Tuning a minibinder against an LprI-like protein from Soonwooa

The starting design is a 93-residue minibinder that lays its first two helices against a largely helical site on its target, a lysozyme inhibitor LprI-like N-terminal domain-containing protein from Soonwooa. All structures and outcomes here are computed predictions, plausible but untested by experiment.

Target sequence: MKKYIFAYATFFILFTYQSMNAQENNIETELEKCLEKNYSTAGQRECTFKAQESYDKDLNKYYQLTLKRLPNAQEIQFTSAQKAWLKFRDAEFSLIDGYYYNVKQGTLYSVIAAGEKLNVVKVRAKQLQVYYEMLDQ

Starting binder: MSERPLDEEDQGKLQNLIYLFVKKNTGLDVAEAWRLAADVVEAVAELRREGRATRERLVDVAARYLRRYAGPEGARYADELADLIEEVLRESQ

On binder helix 1, E8 rests against target T107, the G12 backbone hydrogen-bonds to target Q44, and Q15 bonds to the backbone of target L108. Binder N16 reaches the target's N38 and Y39 loop, Y19 and L20 cover target L35, and K23 pairs with target E28. On helix 2, W34 lies among target L35, Q44, V111 and I112, R35 forms a salt bridge with target E116, and V41 and E42 meet target L108 and Y109. Each mutant is made from the best binder so far, the current lead.

In the N16D mutant, predicted recognition of the target is far poorer. Binder N16 hydrogen-bonds to the backbone of target L35 and N38 and touches Y39 and Q44, whereas the mutant cannot be placed reliably. Aspartate has no side-chain NH to offer a backbone carbonyl, which probably explains the loss.

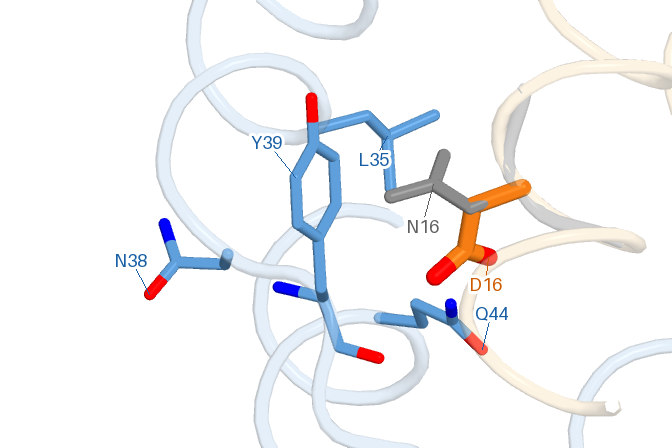
N16D laid onto the earlier pose, with the old side chain gray, the new one orange, and target L35, N38, Y39 and Q44 blue. Each close-up shows one of several predicted models, with close polar atoms joined by dashes; the discussion ignores those that don't recur across predictions.

The binder is altered by N16Q, and its modelled grip tightens. Glutamine keeps the bond to the target L35 backbone and trades the one to N38 for one to Q44. It preserves the amide, and its extra methylene may give a more comfortable reach. This mutant becomes the lead.

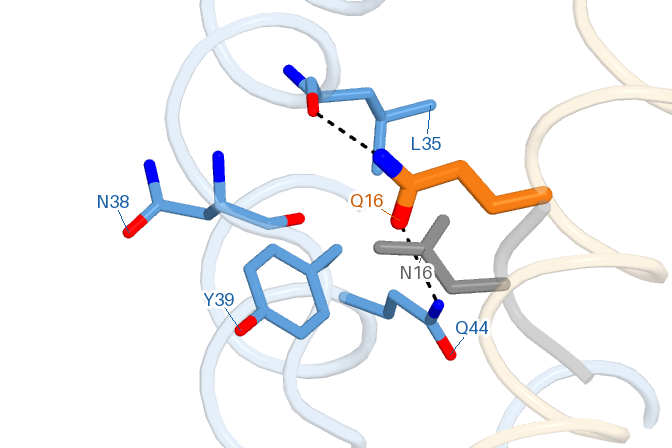
N16Q beside target L35, N38, Y39 and Q44.

Next to the current lead, the R35N mutant is predicted to bind far worse. Binder R35 lies along target I112 and pairs with E116; with asparagine, no dependable complex emerges. A short, neutral side chain presumably cannot replace that salt bridge.

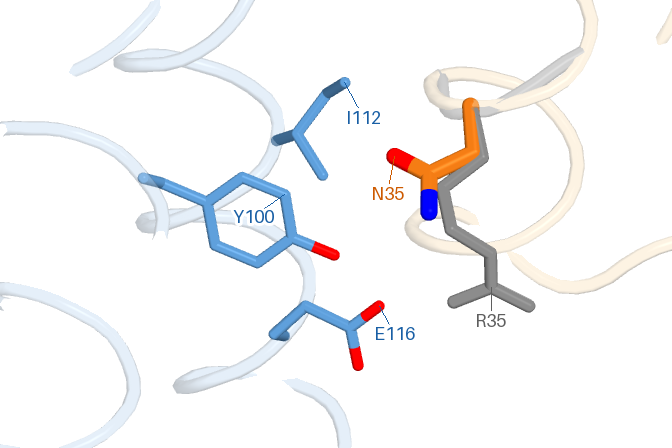
R35N laid onto the earlier pose, with target Y100, I112 and E116.

The expected consequence of Q16Y is greatly weakened binding. Glutamine's hydrogen bonds to target L35 and Q44 give way to an uncertain placement of the whole binder. A rigid aromatic ring probably fits poorly where a slender amide approaches the target backbone.

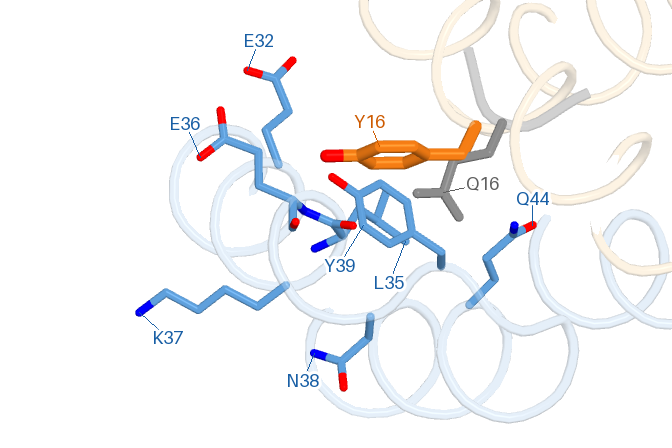
Q16Y near target L35, E36, N38, Y39 and Q44.

In the E8Q+E9M+Q15E+E42T mutant, computed recognition is much poorer. In the lead, binder E8, Q15 and E42 engage target T107, L108 and Y109 respectively, while E9 has no steady partner. The mutant has no trustworthy docked position, so the damage cannot be traced to any one mutation.

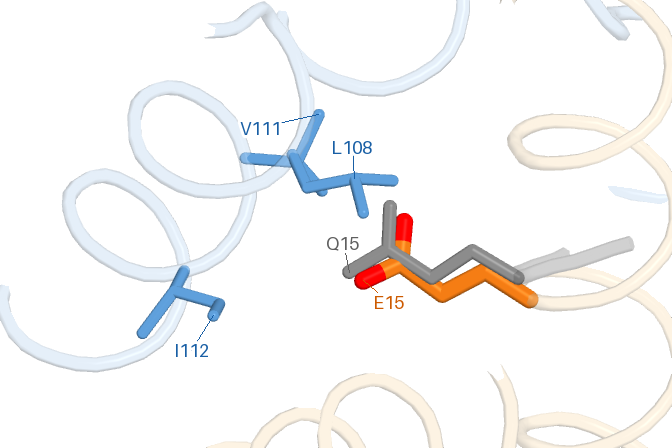
Q15E with target L108, V111 and I112.

Altering the binder by W34F tightens its predicted grip. Phenylalanine keeps the helix 2 contacts with target V111 and I112 but gives up L35 and Q44. Meanwhile binder E9 and K13 gain contact with target Y39, and Q16 loses its bond to target Q44. The smaller ring may let helix 1 settle against the target loop. W34F is carried forward.

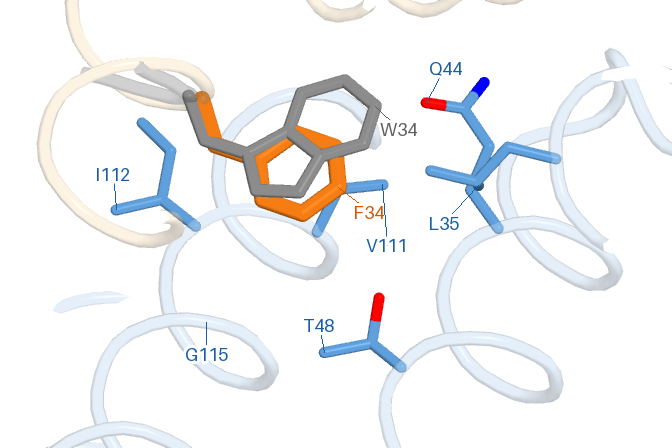
W34F among target L35, Q44, T48, V111, I112 and G115.

Compared with the current lead, Q11D+G12L is expected to bind far worse. Binder Q11 only grazes target L108, but G12 brings its backbone close enough to bond to target Q44. The mutant finds no convincing position. Leucine may obstruct this close approach, although the new aspartate could also be responsible.

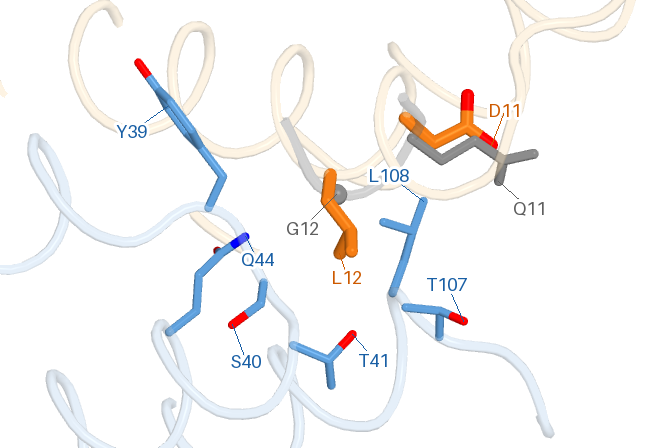
Q11D+G12L near target Y39, S40, T41, Q44, T107 and L108.

The modelled consequence of Q15M+A38G is strengthened binding. Methionine gives up glutamine's bond to the target L108 backbone, but still touches L108 and V111 and now reaches I112. On helix 2, binder A38 had rested on target I112, which glycine only brushes. A flexible nonpolar chain suits this hydrophobic patch, and glycine may make room for it, though their effects are not separated. Binder Q16 also gains a bond to the target E36 backbone. Both mutations join the lead.

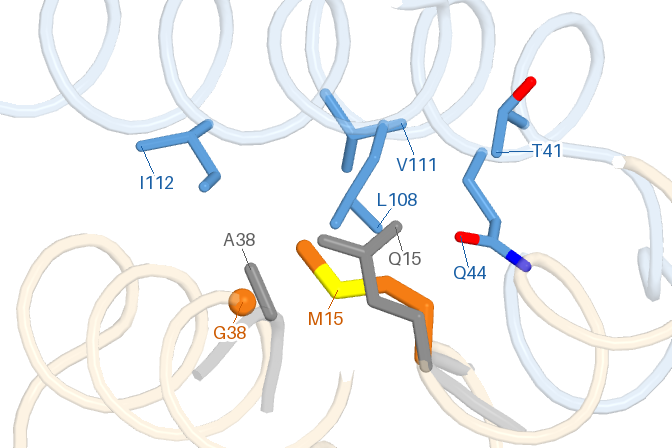
Q15M+A38G with target T41, Q44, L108, V111 and I112.

In the E8D+M15R+V30I+R35S mutant, predicted recognition falls sharply. Serine loses the salt bridge to target E116, while the arginine at 15 bonds to target Q44 and leaves L108 and I112. Binder residue 8 moves from target T107 to S40 and T41, residue 30 loses target L31, and Q16 loses its bonds to the target backbone. The missing salt bridge echoes R35N, but any of these losses could contribute.

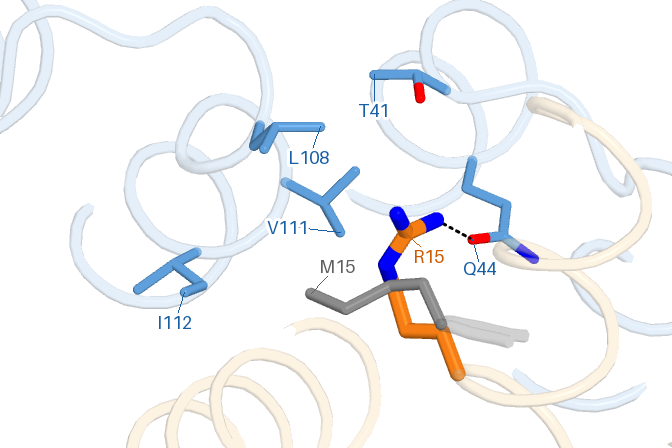
M15R with target T41, Q44, L108, V111 and I112.

The binder is altered by G12D+K13F+K23R+F34Q, and its computed grip loosens greatly. The pose shifts and new contacts appear: binder D12 bonds to target T41, F13 reaches target Y4, A7 and Y8, and R23 pairs with target E32 as well as E28. Binder Q34 bonds to target T48 and G115 but leaves L35. The added contacts do not explain the decline; a polar group replacing the ring in a hydrophobic site is one possible cause.

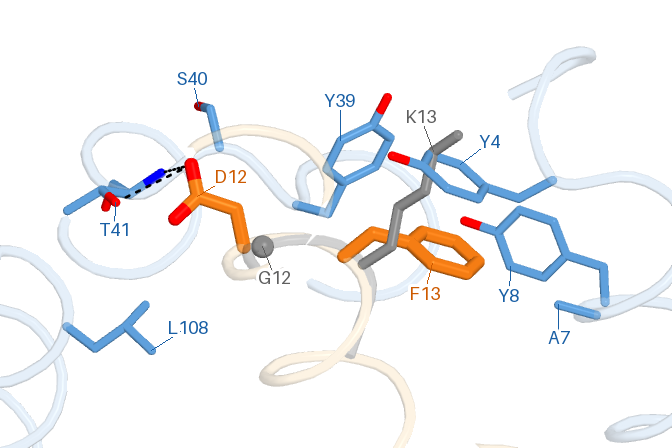
G12D+K13F with target Y4, A7, Y8, Y39, S40 and T41, the old binder laid onto the new pose.

Next to the current lead, L20Y binds far worse in the model. Binder L20, on helix 1, sits against target E32 and E36, whereas tyrosine scarcely reaches E32. Binder Q16 also loses its bond to target E36, and gains at binder K13 and Y19 do not compensate. Leucine probably fits this face of the target helix better than a large ring.

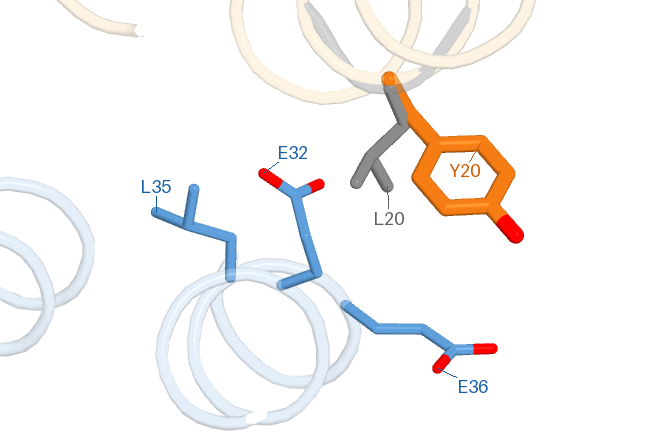
L20Y beside target E32, L35 and E36.

The predicted result of E8Q+G12A+L20F+E42D is much weaker binding. Binder Q8 nearly loses target T107, and Q16 switches a bond from the backbone of target E36 to that of N38. Yet binder A12 and D42 keep their bonds to target Q44 and Y109, and F20 covers target E32, L35 and E36. These modest changes do not account for so large a loss.

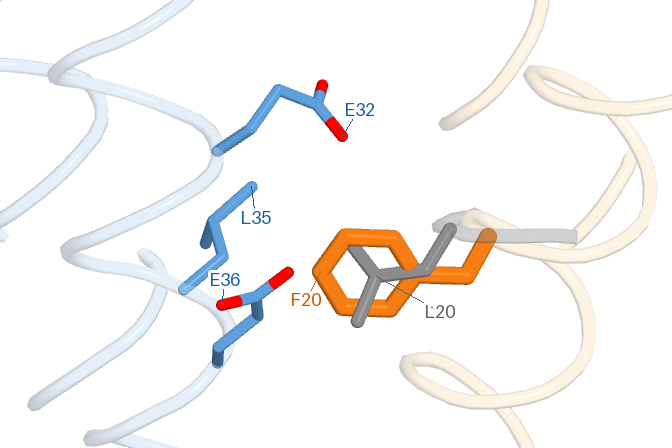
L20F beside target E32, L35 and E36.

In the G12H+K23S mutant, modelled recognition is far poorer. Histidine keeps the backbone bond to target Q44 and adds contacts with T41, T107 and L108. Serine exchanges the salt bridge with target E28 for a hydrogen bond to E32. Elsewhere, binder Q16 loses its bond to target E36, and F34 leaves target L35. Either bulk at 12 or lost charge at 23 could be the cause.

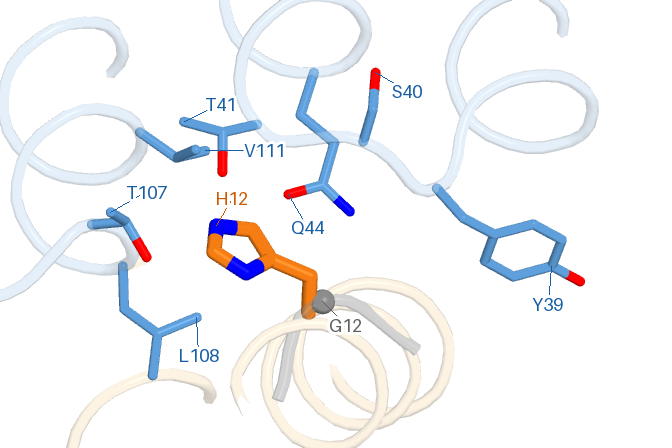
G12H near target T41, Q44, T107 and L108.

Altering the binder by M15E+G38V loosens its expected grip. Glutamate bonds to target Q44 but abandons V111 and I112, while valine settles against target L108, Y109 and I112. A charge beside this hydrophobic patch may cost more than valine recovers, or valine may itself crowd the interface.

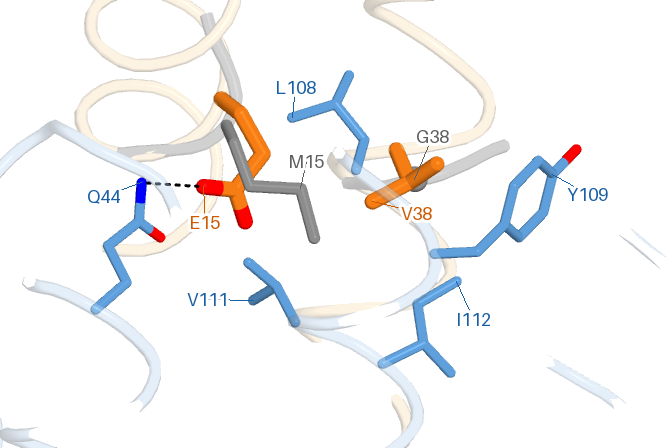
M15E+G38V with target Q44, L108, Y109, V111 and I112.

Against the current lead, R35F is predicted to bind far worse. The ring touches target Y100, I112 and E116, but the salt bridge to E116 is gone. Together with R35N, this single mutation suggests that binder position 35 needs its positive charge, for which extra packing is no substitute.

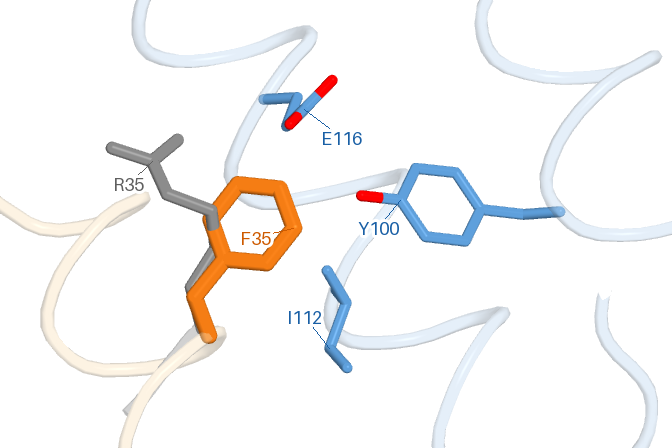
R35F with target Y100, I112 and E116.

The computed consequence of Q11K+Y19V+A33G+Y77H is strengthened binding. Valine only skims target L35, where tyrosine had rested. Binder K11 remains at the fringe of target L108, and positions 33 (helix 2) and 77 (helix 4) have no steady target contact before or after. The gains lie elsewhere: binder E8 bonds to target T107, K13 bonds backbone to backbone with target Y39, and Q16 meets target N38, while binder M15, L20 and V30 lose some packing. Helix 1 may be seated better, but no single mutation can take the credit. All four enter the lead.

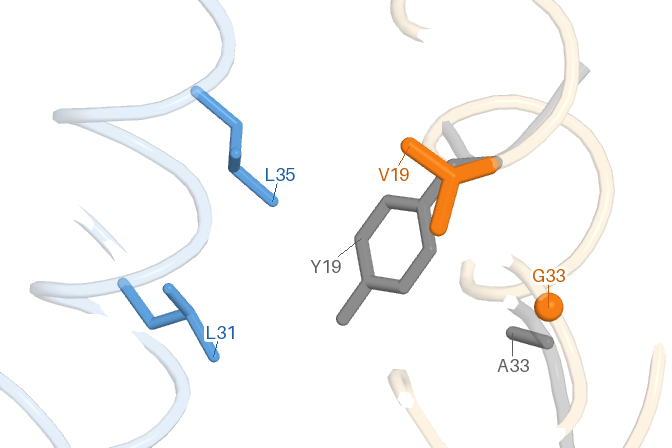
Y19V+A33G with target L31 and L35.

In the Q16L+V19Y mutant, predicted recognition is poorer. Leucine touches target L35 and Y39 but cannot make glutamine's bonds to the L35 and E36 backbone. The restored tyrosine regains target L35, while binder K13 loses its bond to target Y39. Loss of the amide is the likelier cause, given the other mutations at 16, though it is not isolated here.

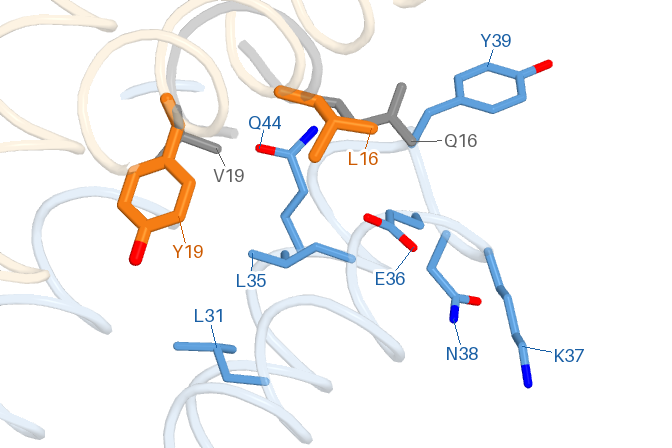
Q16L+V19Y near target L31, L35, E36, N38 and Y39.

The best design overall therefore carries Q11K+Q15M+N16Q+Y19V+A33G+W34F+A38G. It is predicted to bind far better than the starting design, and its interface is modelled with confidence.

Final binder: MSERPLDEEDKGKLMQLIVLFVKKNTGLDVAEGFRLAGDVVEAVAELRREGRATRERLVDVAARYLRRYAGPEGARHADELADLIEEVLRESQ

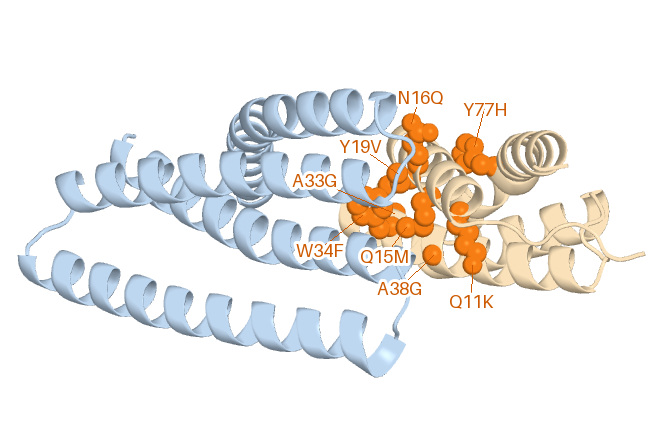
The final complex, with the target pale blue, the binder pale orange and the side chains that differ from the start as orange spheres.

For this target, the predictions favor a hydrophobic center with well-placed polar groups around it. At the center, phenylalanine at binder position 34 covers target L35, V111 and I112 and is preferred to tryptophan. Methionine at 15, introduced together with glycine at 38, covers target L108 and V111. Binder position 16 calls for an amide that can donate hydrogen bonds to the target backbone, preferably glutamine. Leucine is favored at 20, against target L35 and E36, and arginine at 35, opposite target E116. Around the edge, binder K23 pairs with target E28 and E32, E8 bonds to target T107 and E42 to target Y109, though none of these was varied alone.

The clearest things to avoid in the binder are aspartate or tyrosine at 16, tyrosine at 20 and a neutral residue at 35. On the less direct evidence of combined mutations, the predictions also favor keeping glycine at 12, where the binder backbone meets target Q44, and keeping charge away from position 15 and polar side chains away from position 34.